The difficulty at this site is that greasy and charged side chains share the same helices, so a binder has to cover nonpolar surface without leaving polar groups stranded. The target is a homeodomain-like domain-containing protein from Actinomycetes, possibly just one domain of it, and the binder is a nanobody. All structures here are computed, so read every effect on binding as a prediction, not a measurement.

Target sequence: MNSMIERLGAADVAGHADAVRLAAVQEVQTQADALVTALRLGDGDGDGDGDGDGEDTDPQRPWALACLRIALAAGMDGVEDVVLLRRSGATWAEIGAAAGITRQSAHERWNARVVAVLDRYGLGEPGGPVADDAP

Starting nanobody: QVQLQESGGGLVQPGGSLRLSCAASGFTLGPYFMSWVRQAPGEGREWVSSILRNDRFKYYADSVKGRFTIARDNVKNTLYLLMDSLKSDDTAVYYCARHIFAFGIGEASYWGQGTQVTVSS

A model of the two together, with the target as the first chain:
Amino acid sequence: MNSMIERLGAADVAGHADAVRLAAVQEVQTQADALVTALRLGDGDGDGDGDGDGEDTDPQRPWALACLRIALAAGMDGVEDVVLLRRSGATWAEIGAAAGITRQSAHERWNARVVAVLDRYGLGEPGGPVADDAP
Amino acid sequence: QVQLQESGGGLVQPGGSLRLSCAASGFTLGPYFMSWVRQAPGEGREWVSSILRNDRFKYYADSVKGRFTIARDNVKNTLYLLMDSLKSDDTAVYYCARHIFAFGIGEASYWGQGTQVTVSS
């Protein structure tokens, strides 16, 4: 006779967990949109549209940094946001500033995980030839 | 059940163009981090392009930037890869992938079966 507790322990919860994670990611992104919009209005510069054919990093960089900052403040890991930032060219100094830690602390905290993720897709090491500590 | 089905591959000459499609069923594309990933014979997977929730945030591998365009049609629930100025190095099986997080960190991503692109004279 299987108790409810035994049935719960055997239940496949992966789909439920994915739904929670998706909702959390979406809400961080929604809050980042709101934060960037509020900062842009307070700054008086509303022209951050980077949907041209060139690089998308400038309009995406502040938003992605906001996502990282909000995620960390909410107690989330932040590694997804850091991976995205590194692939898009953000420096460890920028990531550290958003996280409220030093450049070196940000690198120590996330670099190995970022490399592991990006190597899975053949992207090489994040910030490979780009040396954010270079003169 | 979640399914991704790629189509639109084929044989094309260098300098040619192709449009790949990825039809999604069992879920709505919009909220997800959607990617194109390719694998050439005897090589590992190479990330090609990704698109985020609001379509303003599109990411490209350096090897394809300026030549490929990722797009999403939320009405048709279909992801696209528009490929221009194709080179022999672009020969690969192209996969569509769904992720919750960037590049599938800490999750089981969903993949299509792939569509073959061959660039050869």

Numbering is sequential along each chain, with no antibody scheme. Each mutant is built on and compared with the reference, the best design so far.

The first mutant combines P31E in CDR1 with F101I in CDR3. The proline rests against target L22 and Q26, and the phenylalanine against target R21, V25 and E80. Predicted affinity decreases, and no reliable binding geometry emerges to explain why.

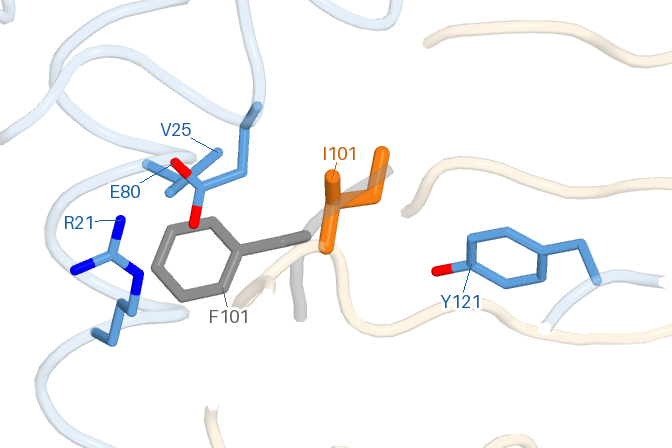
F101I near target R21, V25 and E80, with the old side chain gray, the new one orange and target residues blue. Each close-up shows one of several predicted models, with close polar atoms joined by dashes; the text goes by what most predictions agree on, which may be fewer bonds.

F33M and R53N change two binder residues that only graze target L84 and Q29, respectively. The modelled interface deteriorates, and the nanobody's placement is uncertain. Such light contacts do not account for the loss.

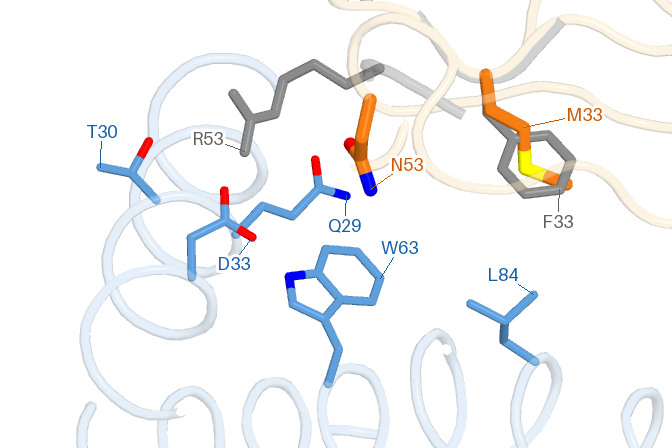
R53N and F33M overlaid on the reference pose, near target Q29, D33 and L84.

F57M replaces a CDR2 ring lying against target Q60 and W63, while H99M alters a residue that brushes target Y121. Predicted affinity decreases, with no dependable pose. A flexible methionine may be a poorer partner for tryptophan than a flat ring is.

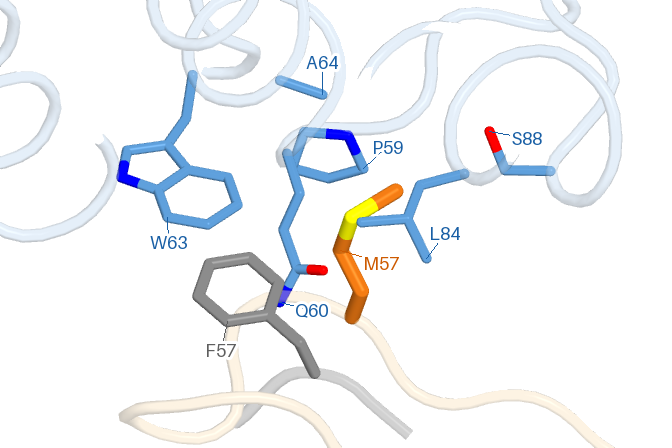
F57M beside target P59, Q60 and W63.

Next come K58Y and F103M. The lysine hardly reaches target Q60, but the phenylalanine sits among target V83, R87, V117, L118, Y121 and L123, with backbone hydrogen bonds to R120 and Y121. The modelled interface deteriorates, so the start remains the reference. The geometry is unresolved, though methionine plausibly fills this pocket less fully.

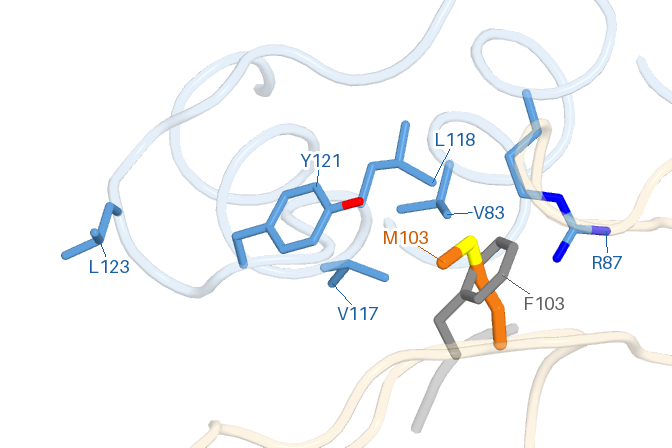
F103M among target V83, V117, Y121 and L123.

Pairing P31E with F101L again changes the proline on target L22 and Q26 and the ring on target R21, V25 and E80. Predicted affinity increases greatly, and this mutant becomes the reference. Binder E31 makes a backbone hydrogen bond with target Q26, binder L101 touches target V25 and E80, and binder L52 gains contact with target Q29.

The first mutant differs from this one only in having isoleucine at 101, so the preference for leucine over its isomer is isolated. Leucine branches farther from the backbone, which may suit this space better. How much P31E contributes remains open.

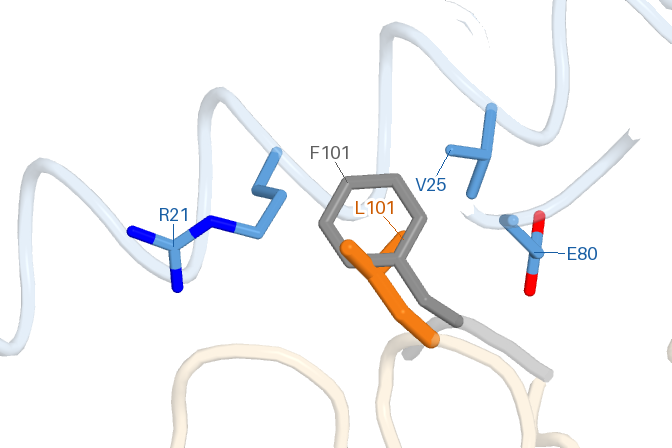
F101L beside target R21, V25 and E80.

G30S changes a glycine with no stable target contact, and L52N a CDR2 leucine lying on target Q29 and W63. The modelled interface improves, and both mutations join the reference. Binder S30 still finds no steady partner, but N52 hydrogen bonds to target Q29. Binder R56 also engages that glutamine, and binder Y60 gains a backbone hydrogen bond with target R87, while binder L101 loses target E80. An amide probably suits this polar patch better than a hydrocarbon, although serine could help indirectly through loop shape.

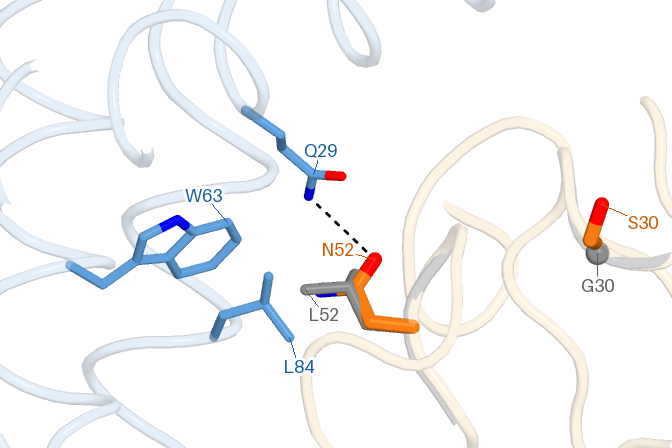
L52N and G30S, with target Q29, W63 and L84.

R56T removes an arginine that hydrogen bonds to target Q29, leans on W63 and forms a salt bridge with D33. It comes with A102F, at an alanine tucked against target E80 and L84 with a backbone hydrogen bond to E80. Predicted affinity decreases sharply, and no trustworthy pose remains. Threonine cannot keep the salt bridge, and phenylalanine may crowd the alanine's niche.

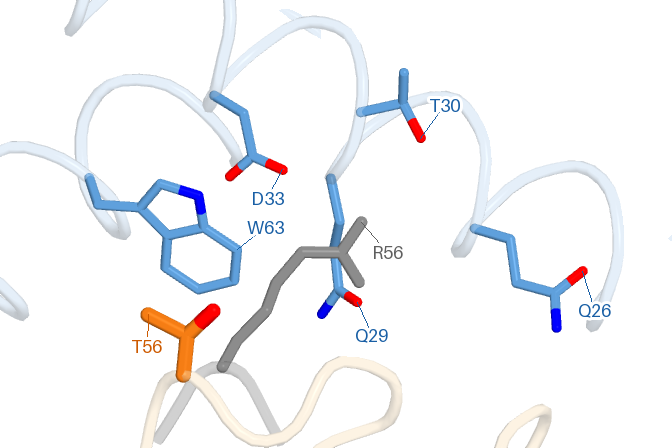
R56T overlaid on the reference pose, near target Q29, D33 and W63.

E31N and F103I alter the residue bonded to target Q26 and the ring that now contacts target V83, L84, V117 and L123. The modelled interface deteriorates badly, leaving the binding mode unclear. A short, branched isoleucine may be unable to span that pocket.

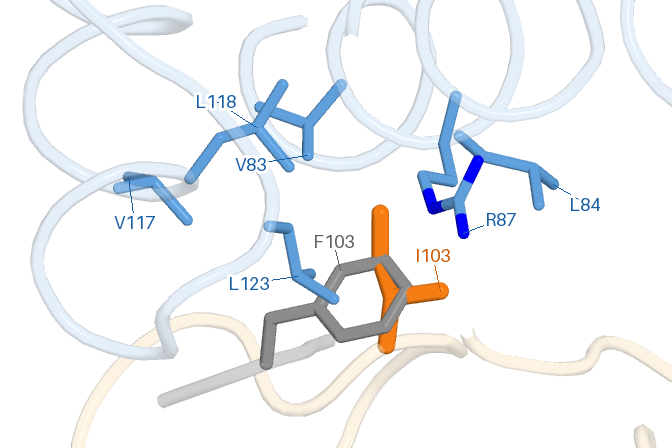
F103I among target V83, L84, V117 and L123.

F103L puts leucine in the same pocket, while N52E changes a hydrogen-bond partner of target Q29. The result is a large decrease in predicted affinity, without a settled pose. Lost ring surface could be responsible, as could glutamate's charge and its inability to donate a side-chain hydrogen bond.

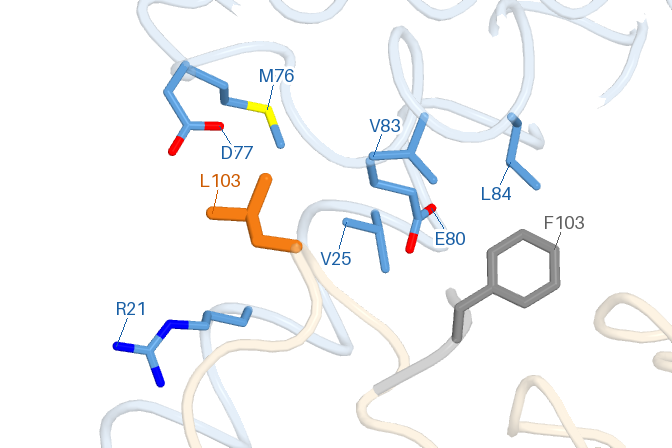
F103L overlaid on the reference pose, with target E80, V83 and L84.

G104E adds a side chain to a glycine whose backbone bonds to target R120, and A108N changes a residue with no lasting target contact. The modelled interface deteriorates greatly. Binder E104 touches target V117, but binder N52 and R56 lose interactions with target Q29, and binder A102 loses its bond to target E80. A carboxylate beside valine is a poor match, and accommodating it may disturb the wider interface.

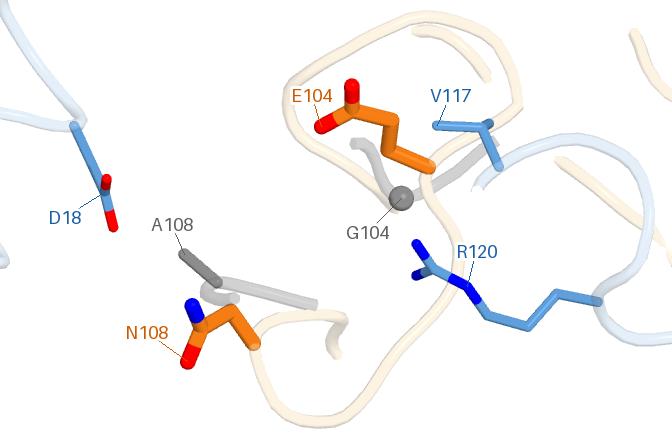
G104E and A108N, with target D18, V117 and R120.

E31P restores proline at the position bonded to target Q26, and I105L reshapes a side chain seated on target V79, E80, V83 and V117. Predicted affinity decreases. The proline regains target L22 and Q26, and binder R53 and L101 pick up contacts, but binder L105 misses target V83 and binder R56 lets go of target Q29. The added packing apparently fails to repay those losses.

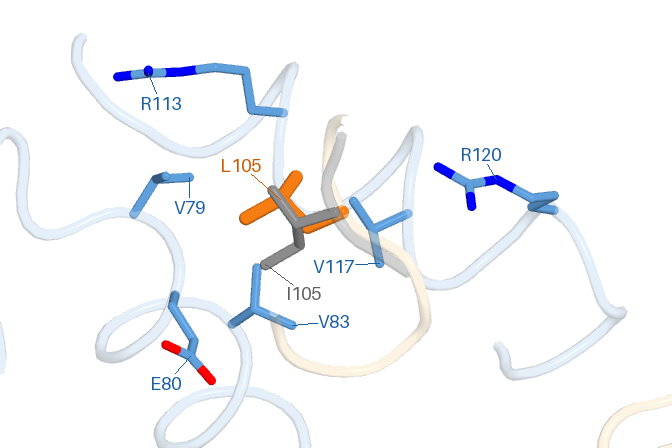
I105L beside target V79, E80, V83 and V117.

E31L replaces the glutamate at target Q26, and L101D the leucine against target R21 and V25. Predicted affinity decreases steeply, and the complex cannot be placed reliably. Aspartate might pair with the arginine, but would probably cover the valine poorly.

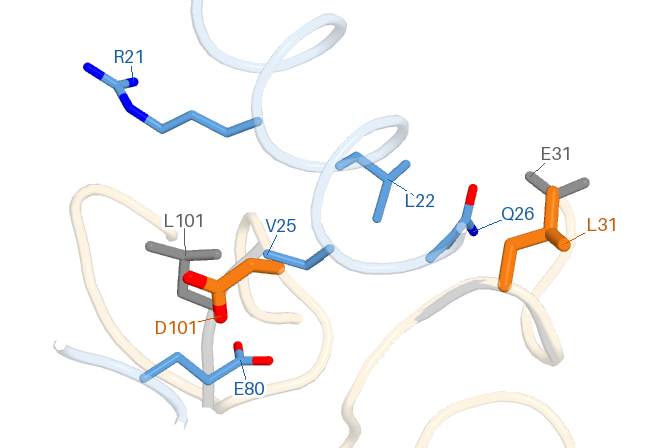
L101D and E31L overlaid on the reference pose, near target R21, V25 and Q26.

L101F returns a ring to the position on target R21 and V25, alongside I105L at the patch around target V79 and V83. The modelled interface deteriorates severely. The nanobody shifts: its F101 only skims target E80, its L105 keeps just target V117, and its F103 loses the backbone bond to target R120. Since I105L costs less when paired with E31P, the bulkier residue at 101 likely adds to the damage.

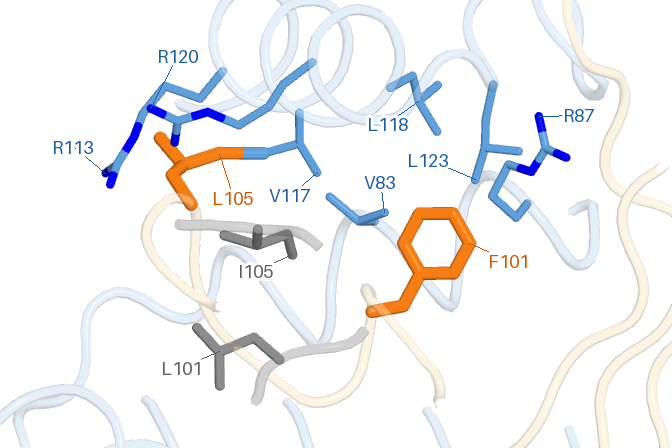
I105L and L101F, with target V83, V117 and R120.

E31S shortens the partner of target Q26, while F103W enlarges the ring among target V83, L84, V117 and L123. The modelled interface deteriorates sharply, with no credible placement. The indole may be too large for the pocket.

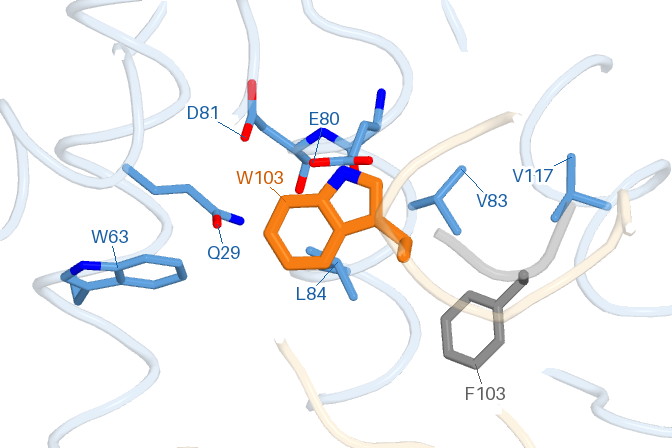
F103W overlaid on the reference pose, near target V83, L84 and V117.

L101G and A102P change neighbors that together cover target R21, V25, E80 and L84. Predicted affinity decreases greatly, and no clear pose is found. Glycine gives up packing and proline lacks a backbone NH, so either could be at fault.

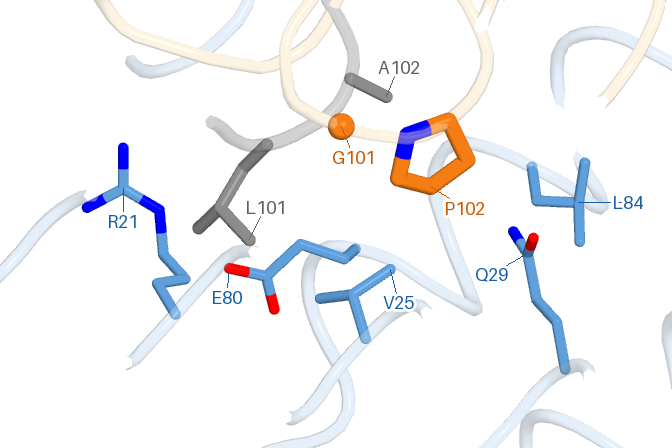
A102P and L101G beside target R21, V25, E80 and L84.

F103D and G104Y replace the pocket ring and the adjacent glycine, both backbone-bonded to target R120. A large decrease in predicted affinity follows, and the geometry is uncertain. Burying a charge is probably costly, and tyrosine may strain the loop.

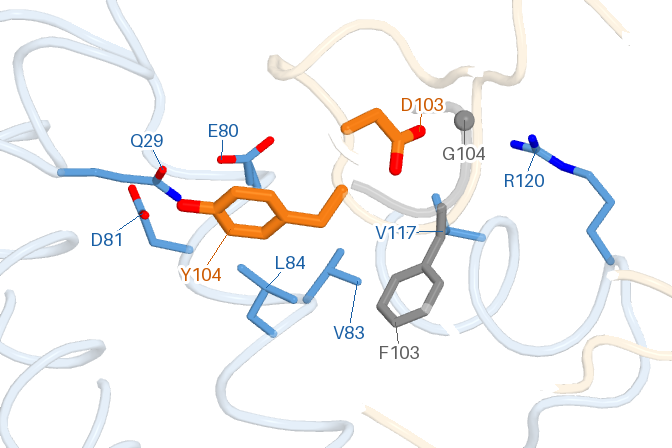
F103D and G104Y overlaid on the reference pose, near target V83, V117 and R120.

F57Y adds a hydroxyl to the ring on target P59, Q60 and W63, and I105F enlarges the residue on target V79, E80, V83 and V117. The modelled interface deteriorates heavily and has no well-defined pose. Either site may lack spare room.

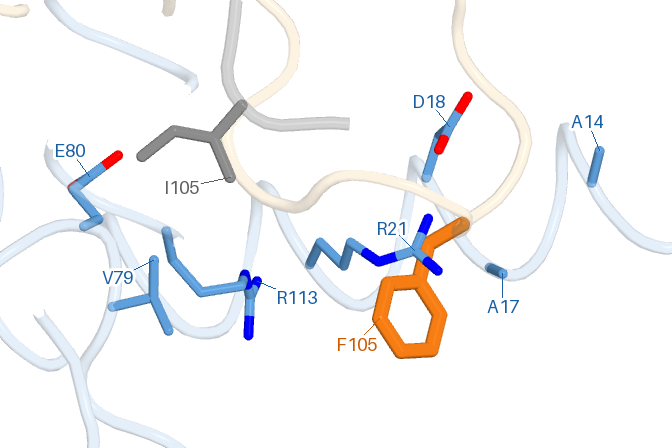
I105F overlaid on the reference pose, near target R21, V79 and E80.

F103M and G104H alter the pair bonded to target R120, including the ring against target V83 and V117. Predicted affinity decreases strongly, without a reliable structure. Both F103M mutants fare poorly, as do all glycine 104 replacements, though none is tested alone.

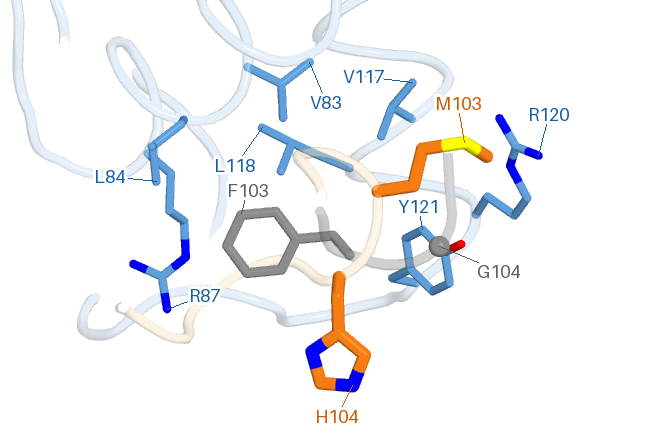
F103M and G104H among target V83, V117 and R120.

The best design overall carries G30S, P31E, L52N and F101L. Its predicted affinity is far above the start's, and its interface is modelled with moderate confidence.

Final nanobody: QVQLQESGGGLVQPGGSLRLSCAASGFTLSEYFMSWVRQAPGEGREWVSSINRNDRFKYYADSVKGRFTIARDNVKNTLYLLMDSLKSDDTAVYYCARHILAFGIGEASYWGQGTQVTVSS

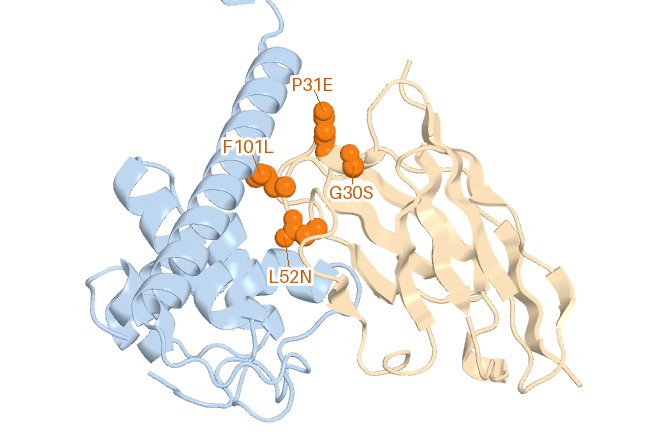
The final complex, with the target pale blue, the binder pale orange and side chains that differ from the start as orange spheres.

The predictions favor a closely fitted, nonpolar CDR3: leucine at 101 against target R21 and V25, alanine at 102, phenylalanine at 103 among target V83, L84, V117 and L123, glycine at 104 beside target R120, and isoleucine at 105. In CDR2 they favor polar partners, with binder N52, R53 and R56 hydrogen bonding to target Q29 and the two arginines pairing with target E80 and D33. Binder F57 covers target W63, and framework W47 and W111 meet target Y121. Because the mutations come in pairs, most single-position preferences are inferences. With that caveat, the models argue against added bulk at binder 102, 104 or 105, negative charge at 101, 103 or 104, and any exchange of the ring at 103.